# Editing a nanobody against a LytTR domain

The target is a LytTR family DNA-binding domain-containing protein from Bacillota, and the sequence used here may be a single domain of it. The binding site takes in a strand, neighbouring helices and loops, and the end of the chain.

Target sequence: MSRFYTANKRLYCETTTGTCLVHSHLHTLMDQLPPHQFLRISSSEIVRIACVKNFTLTKWGSFQVNLTTGTTTYASRRYTQQIRKAAQL

Starting nanobody: QLQLVESGGGLVQPGGSLRLSCEASGFTFGRSWAGWYRQAPGKQRELVAFIEGESRIGYADSVKGRFTISRDNAKNTVYLQMNSLRPEDTAIYYCATLRVNPGNPNTLQFYWGKGTPVTVSS

In silico complex, binder last:
Amino acid sequence: MSRFYTANKRLYCETTTGTCLVHSHLHTLMDQLPPHQFLRISSSEIVRIACVKNFTLTKWGSFQVNLTTGTTTYASRRYTQQIRKAAQL
Amino acid sequence: QLQLVESGGGLVQPGGSLRLSCEASGFTFGRSWAGWYRQAPGKQRELVAFIEGESRIGYADSVKGRFTISRDNAKNTVYLQMNSLRPEDTAIYYCATLRVNPGNPNTLQFYWGKGTPVTVSS
Repeated sequence: MSRFYTANKRLYCETTTGTCLVHSHLHTLMDQLPPHQFLRISSSEIVRIACVKNFTLTKWGSFQVNLTTGTTTYASRRYTQQIRKAAQL
Repeated sequence: QLQLVESGGGLVQPGGSLRLSCEASGFTFGRSWAGWYRQAPGKQRELVAFIEGESRIGYADSVKGRFTISRDNAKNTVYLQMNSLRPEDTAIYYCATLRVNPGNPNTLQFYWGKGTPVTVSS
């Protein structure tokens, strides 16, 4: 699996074979996940760090998050500071 | 060319030790985030340890107390000292770093080594 995200008030897990519904809430899931394996990138989305190809800075000061699966998603400004620190920006 | 080369893997008995090395060429690690990942057959790649800056270090719970990550900037190398090895530590171990892409300064890129296999078996 590459990410968890909320849409239409439901929590989904993206996998190699498709998308699955998760019977939990994002904050509860983040507390249960290994903290060094996953990165919360917005109020509604968590990605597996090993599935991140790169981060590209947008004109709005957030990061486009490009996954190795080909999926593109976005980290909001609030959640980008740790990414900047990791790259020593 | 920007490369990471892992070495130090091999076959070891349970309870044994190995020291993995990851040497960077074409760039310097400096203070950038660097990490060791592993992937066992049929499993997803997992972070084992990371180092960021001088002393920000973290470990997966499964290796805490047994593995130690370190960085030697004079040798441009990141190490993973693995002690008290168990059969479940059997995996291919990969080095990774996060760096500004020299061709695109707006992009932070993960770079990966090709991996070094570790087998813990009687």

Residues are numbered sequentially along each chain, not by an antibody scheme. All structures and outcomes are computed rather than measured, and each change in binding reflects how a structure prediction model rates that candidate's interface. Every candidate is made from, and compared with, the best design so far, called the template.

## The CDR loops along the target's strand and tail

What happens when CDR3 takes L98D and F110T together?

The pair is predicted to be very damaging. In the template, both residues rest against target F55, and F110 also meets target I49 and V52 while pairing its backbone with target K53. The model cannot place the candidate reliably, so its contacts are unknown. A charge and a small polar group probably suit this hydrophobic patch poorly.

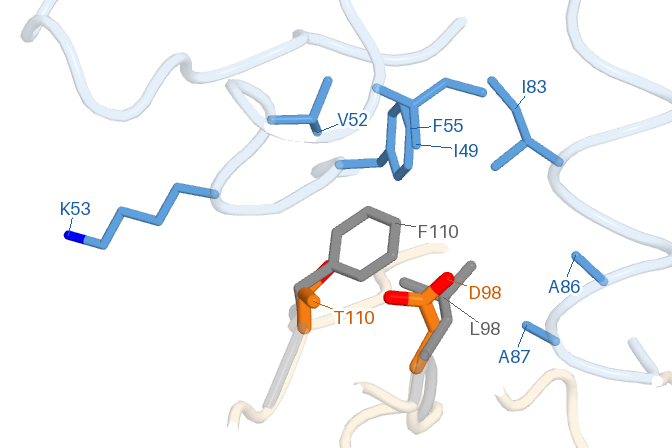
L98D and F110T are laid onto the template's pose near target I49, V52 and F55, with old side chains gray, new ones orange and target residues blue. Only one of the repeated predictions is pictured each time, with dashes for its possible hydrogen bonds; the text counts only contacts that most of the models share.

How does E52V in CDR2 fare alongside N106G in CDR3?

These edits are predicted to be tolerated, without a gain, so the template stays. Binder E52 lies against target K85 and A86 and hydrogen bonds to the latter's backbone, whereas valine only grazes target A86 and Q88. Glycine keeps the backbone hydrogen bond to target L57, which needs no side chain. Binder R31 and W33 lose hydrogen bonds to the target, with no evident net cost.

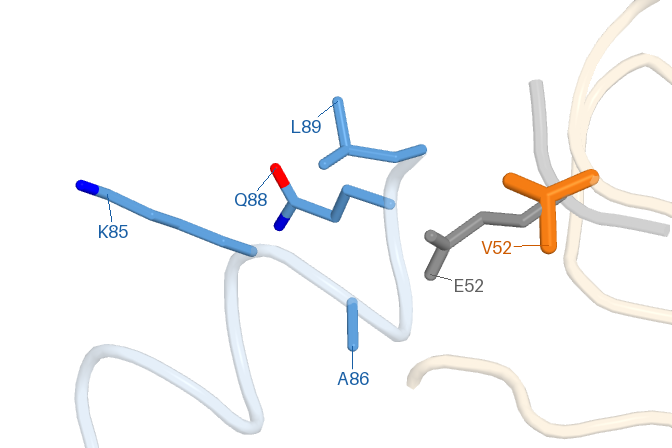
E52V is shown beside target K85, A86 and Q88.

What about R31Q in CDR1 with N106F?

By the model, this candidate is less likely to bind. Glutamine keeps arginine's backbone hydrogen bond and packing with target Q88. Phenylalanine keeps the backbone bond to target L57 and adds nonpolar contact with it. These contacts do not explain the decline, and neither edit is kept.

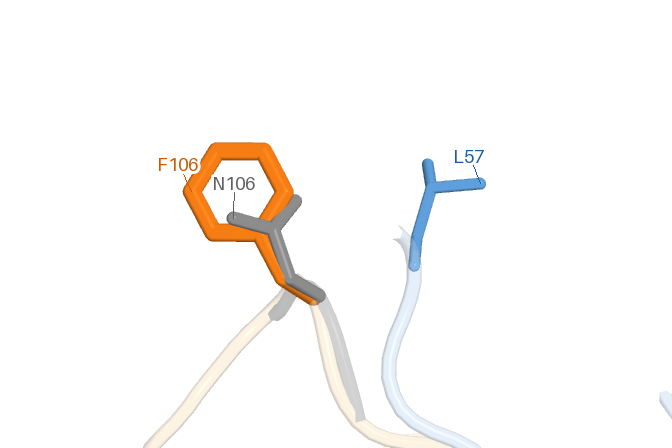
N106F is shown next to target L57.

What does W33Y, in CDR1, do by itself?

It is predicted to strengthen binding, and this candidate becomes the template. Like tryptophan, tyrosine sits against target A86 and pairs backbones with it. Elsewhere, binder D61 gains contact with target P35, while binder F110 loses contact with target F55. The smaller aromatic ring may let the nanobody settle differently, though the local contacts show no clear cause.

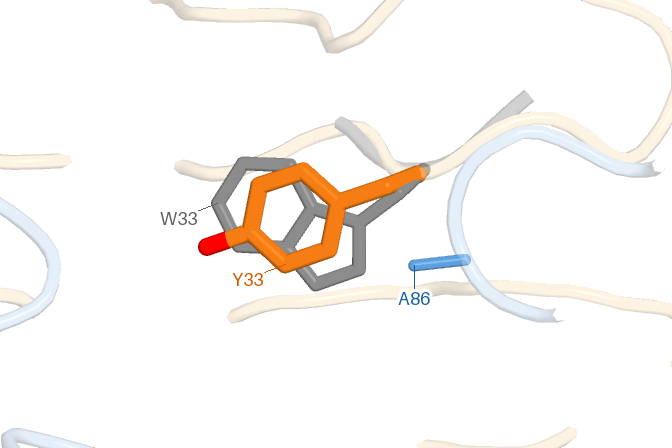
W33Y is shown next to target A86.

With Y33 in place, how does R31L compare?

Leucine is predicted to weaken binding. It preserves the backbone hydrogen bond and packing with target Q88, but lacks a further hydrogen bond that arginine makes to that residue in this template. A polar side chain may be the better partner for the glutamine's amide. R31 stays.

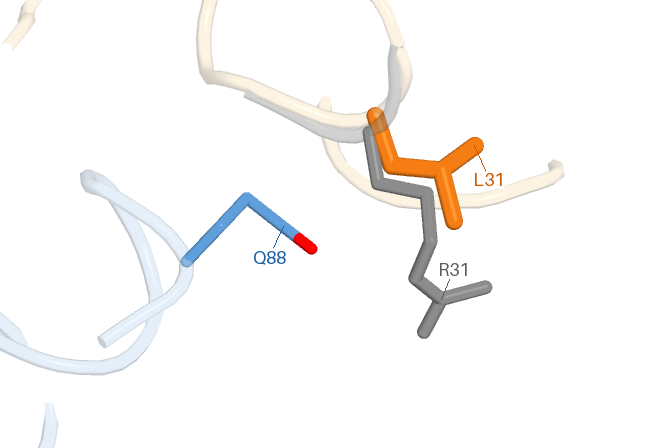
R31L is shown beside target Q88.

What follows from Y33V together with V100A in CDR3?

The model makes this candidate far less likely to bind. Binder V33 retains tyrosine's backbone bond and packing with target A86, while alanine gives up the faint contact of binder V100 with target L89. Both side chains shrink, which might loosen the interface or the loops, but the contacts change too little to explain so large a drop.

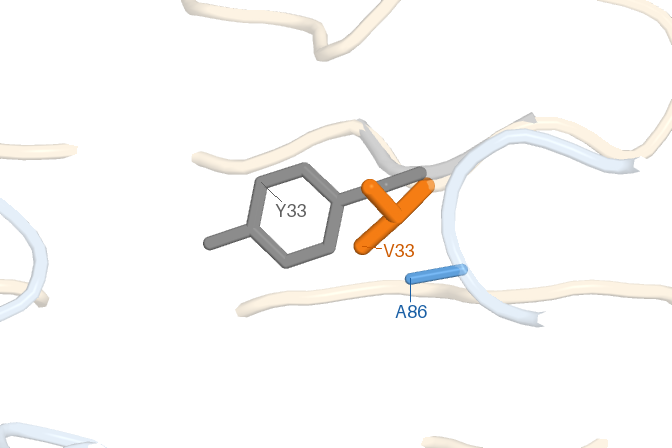
Y33V is shown beside target A86.

## The hydrophobic patch around target F55

How does R31F combine with L108I in CDR3?

Together they are predicted to be very harmful. Phenylalanine loses arginine's hydrogen bonds and only brushes target Q88. Isoleucine still pairs backbones with target F55 and touches target F63, A87 and L89, but loses leucine's packing against F55. Next door, binder Q109 loses its hydrogen bonds to target K53 and N54. Branching near the backbone may disturb this stretch of CDR3, although either edit could contribute.

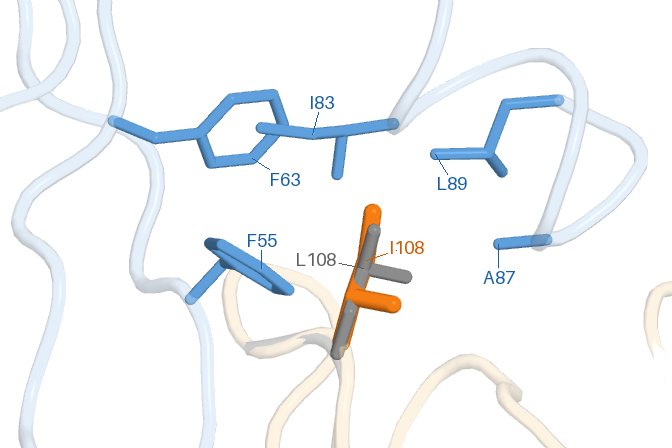
L108I is shown among target F55, F63, A87 and L89.

And R31S with L98W?

Binding is predicted to weaken sharply. In the template, binder R31 bonds to target Q88 and binder L98 lies against target F55, but the candidate has no dependable pose for comparison. Tryptophan may be too bulky for leucine's space, though its effect cannot be separated from serine's.

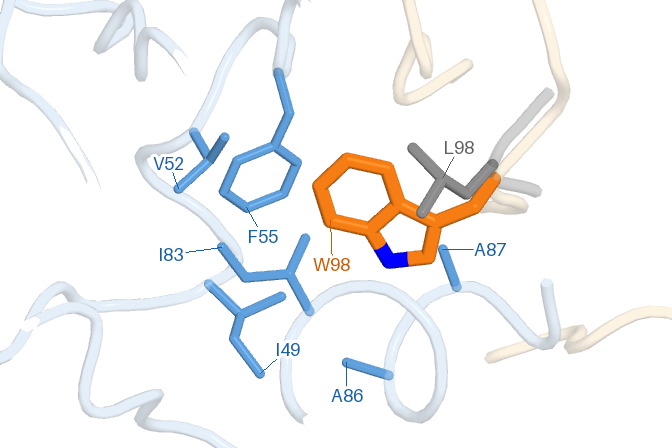
L98W is shown near target I49, V52, F55 and A86.

## Around target H36 and L89

What does G58N bring to CDR2?

This edit is predicted to be harmful. Glycine hardly reaches target H36, whereas asparagine both leans on it and hydrogen bonds to it. Meanwhile, binder D61 loses contact with target P35. Glycine's small size or backbone freedom may be worth more here than an added bond.

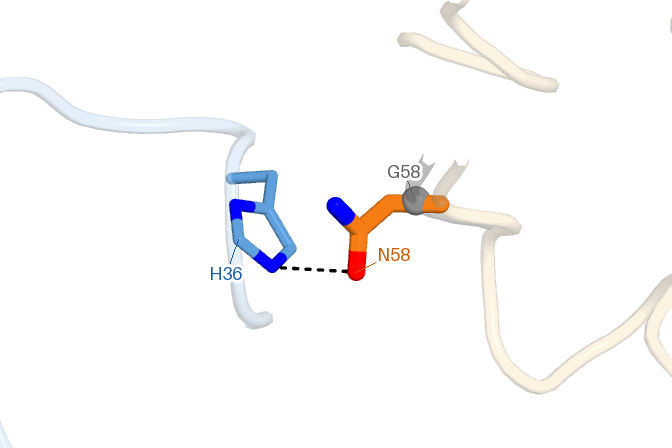
G58N is shown beside target H36.

How does V100T, a swap between side chains of similar shape, turn out?

It is predicted to be highly damaging. Both residues only skim target L89, so the direct contact explains little. Farther off, binder Q109 loses its bonds to target K53 and N54, and binder D61 leaves target P35. One inference is that valine's nonpolar surface supports the shape of CDR3 in a way that a hydroxyl, or the smaller alanine tried earlier, cannot.

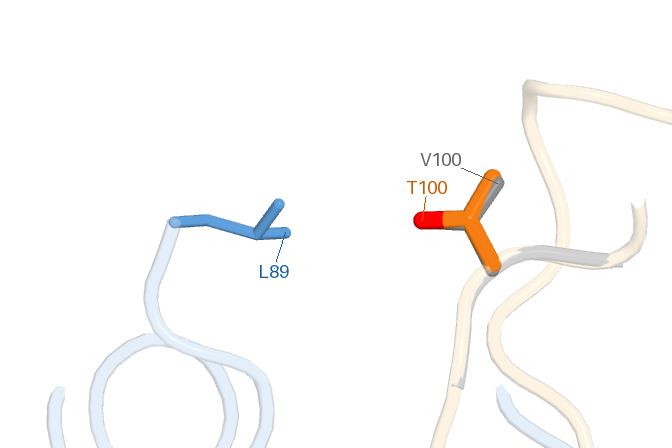
V100T is shown near target L89.

## The target's strand and final helix

What if R56D in CDR2 accompanies L108I?

The candidate is less likely to bind, by the model. Aspartate removes a positive charge from beside target K85, sensible chemistry in principle, but finds no stable partner. Isoleucine keeps leucine's contacts this time, yet binder Q109 again loses its bonds to target K53 and N54. That loss appears in both L108I candidates, which casts suspicion on isoleucine without isolating it.

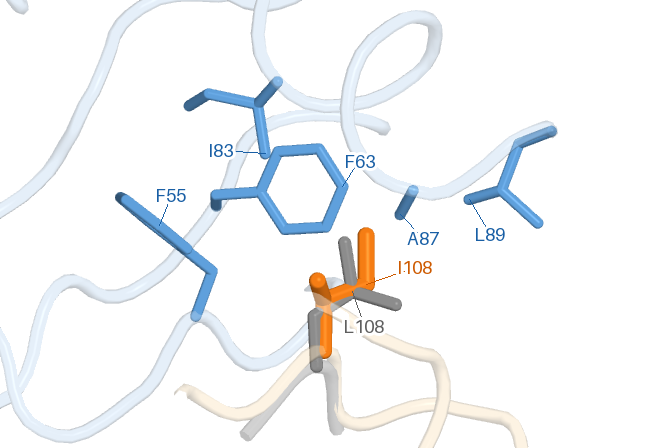
L108I is shown with target F55, F63, A87 and L89.

How do E52Q and N106L fare as a pair?

They are predicted to be advantageous, and both join Y33 in the template. Binder E52 by now only grazes target A86; glutamine sits against it and hydrogen bonds to the backbone of target K85. Unlike a carboxylate, its amide can donate a hydrogen to a backbone carbonyl. Leucine keeps the backbone bond to target L57 and adds nonpolar packing there. Either edit, or both, could supply the gain.

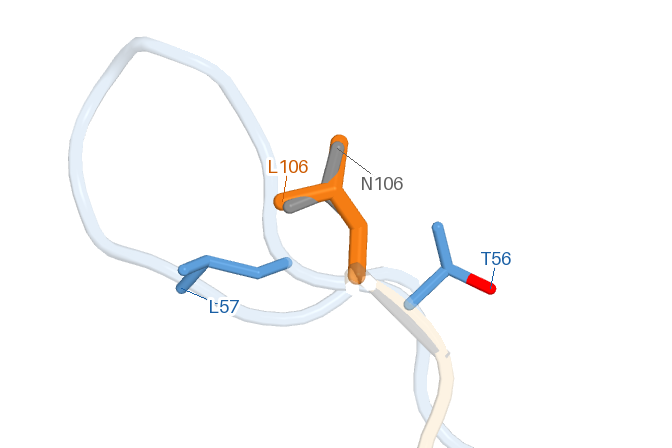
N106L is shown beside target T56 and L57.

What comes of R31L with T107F in CDR3?

The prediction is for much weaker binding. In the template, binder R31 contacts target Q88, while binder T107 lies against target N54 and hydrogen bonds to target T56. The candidate's placement is too uncertain to read. Phenylalanine cannot replace threonine's hydroxyl and may crowd the strand, but R31L is also predicted to be harmful alone, so the blame may be shared.

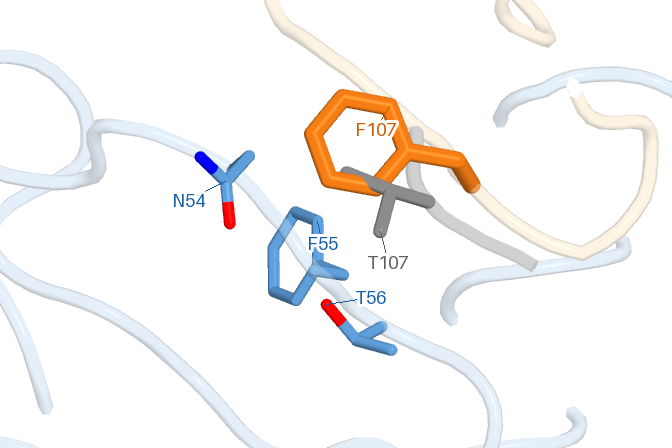
T107F is shown along target N54, F55 and T56.

## CDR1 and CDR2 at target Q88 and H36

How does R31H do with F50V in CDR2?

This pair is predicted to be damaging. Histidine keeps the backbone bond and packing with target Q88, and valine still touches target H36. In the binder's framework, however, L47 loses its backbone bond to target Q37 and Q44 loses packing with target M1, though other contacts appear. Removing the phenyl ring may shift this flank, but neither edit is isolated.

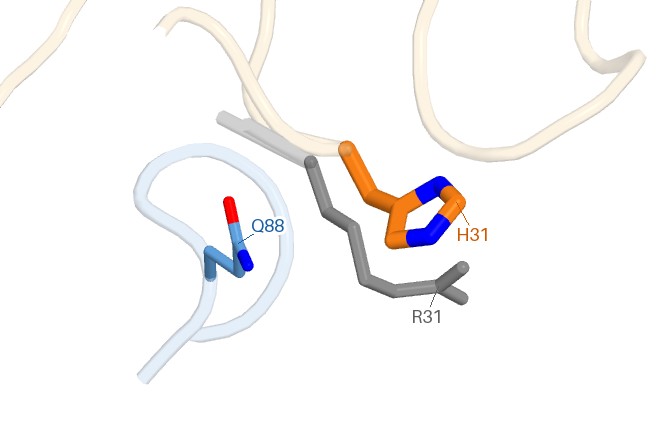
R31H is shown next to target Q88.

What about S32A in CDR1 with Q52V?

The edits are predicted to be harmless but bring no advantage, and are not carried forward. Binder position 32 makes only glancing contact either way. Valine trades glutamine's bond to the backbone of target K85 for contact with target Q88, while staying against target A86. Packing may make up for the lost bond.

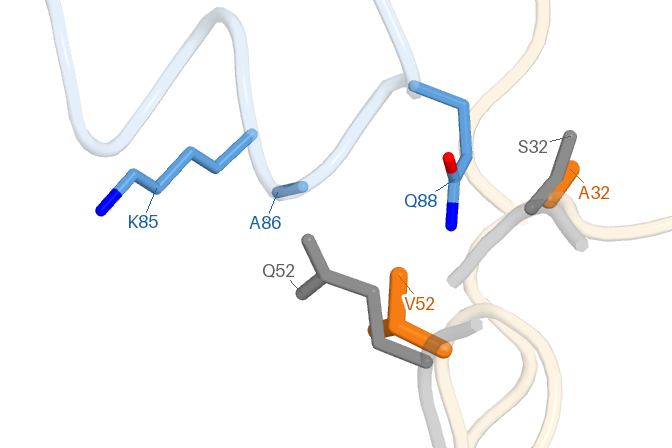
S32A and Q52V are shown near target K85, A86 and Q88.

## Side chains facing target L57, H36 and F63

What is the effect of R31N plus L106G?

Binding is predicted to weaken. Asparagine holds the same contacts with target Q88 as arginine. Glycine preserves the backbone bond to target L57 but loses leucine's packing. That loss may matter, although the shorter side chain at binder position 31 could equally be responsible.

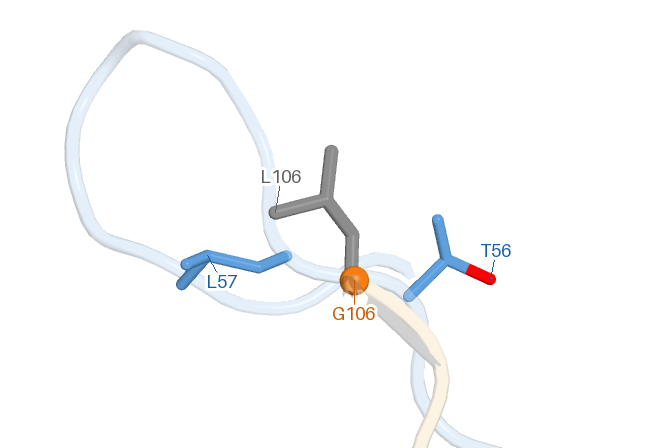
L106G is shown next to target T56 and L57.

How does F50L fare on its own?

By the model, it makes the nanobody less likely to bind. Both side chains rest against target H36, so the contacts give no explanation. A flat aromatic ring plausibly fits histidine better than a branched aliphatic group, which also agrees with the F50V candidate.

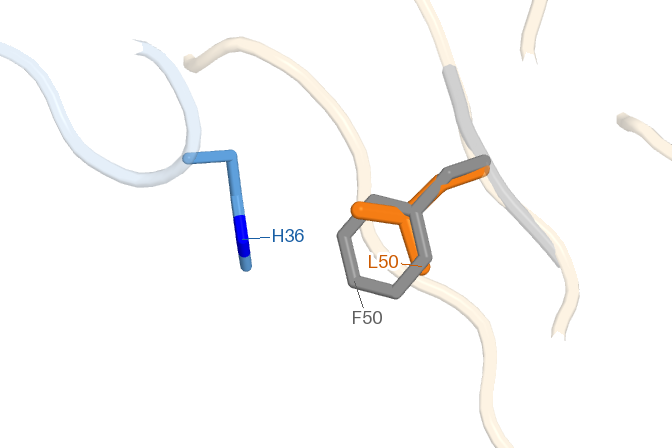
F50L is shown next to target H36.

What happens with G103S and L108W, both in CDR3?

They are predicted to be helpful, and both are kept. Binder position 103 has no lasting target contact before or after. Tryptophan retains the backbone bond to target F55 and packing with target F63, A87 and L89. It gives up packing against F55 but adds a hydrogen bond to the backbone of A87, which leucine's side chain cannot make. The gain comes even though binder R31 leaves target Q88 and binder Y33 loses its backbone bond to target A86. Tryptophan is a plausible cause, but serine could also influence the loop.

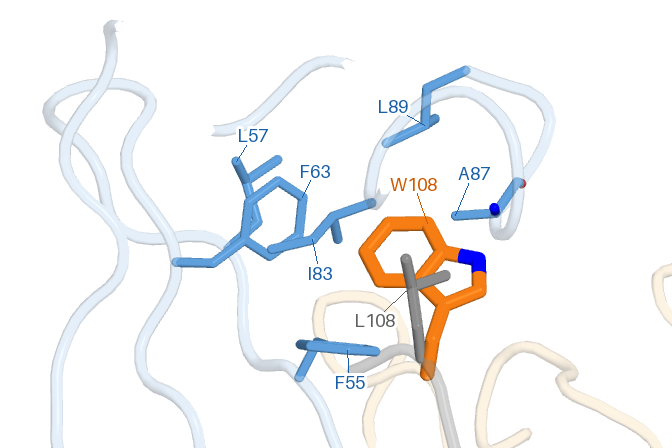
L108W is shown among target F55, F63, A87 and L89.

## The whole interface

That candidate is the best overall. It carries W33Y, E52Q, G103S, N106L and L108W, has a confidently modelled interface, and is predicted to be far more likely to bind than the starting nanobody.

Final sequence: QLQLVESGGGLVQPGGSLRLSCEASGFTFGRSYAGWYRQAPGKQRELVAFIQGESRIGYADSVKGRFTISRDNAKNTVYLQMNSLRPEDTAIYYCATLRVNPSNPLTWQFYWGKGTPVTVSS

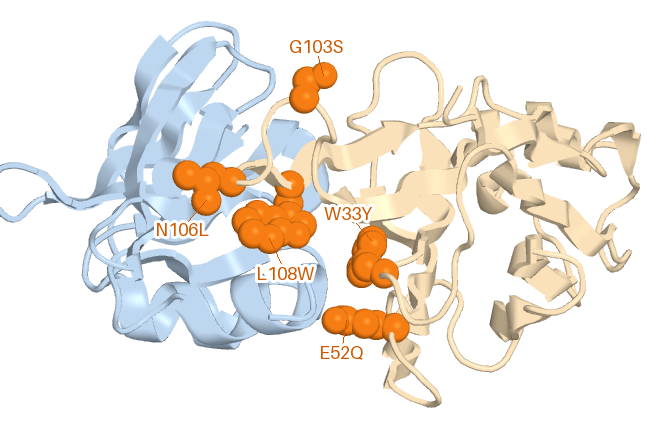
The final complex is shown with the target pale blue, the binder pale orange and side chains that differ from the start as orange spheres.

What does this target want from a binder?

The predictions favor a CDR3 whose backbone at positions 106, 108 and 110 pairs with target L57, F55 and K53. Hydrophobic binder residues L98, W108 and F110 cover the adjoining nonpolar patch, while polar T107 and Q109 hydrogen bond along the strand. Around this core, the model favors a binder with tyrosine at 33, arginine at 31, glycine at 58, valine at 100 and an aromatic ring at 50 facing target H36. Binder Q52 and L106 are favored as a pair, though position 52 also accepts valine.

The predictions argue against threonine at binder position 100 and, less certainly because the edits come in pairs, against charge or great bulk at 98, a large ring at 107, isoleucine at 108 and a small polar residue at 110.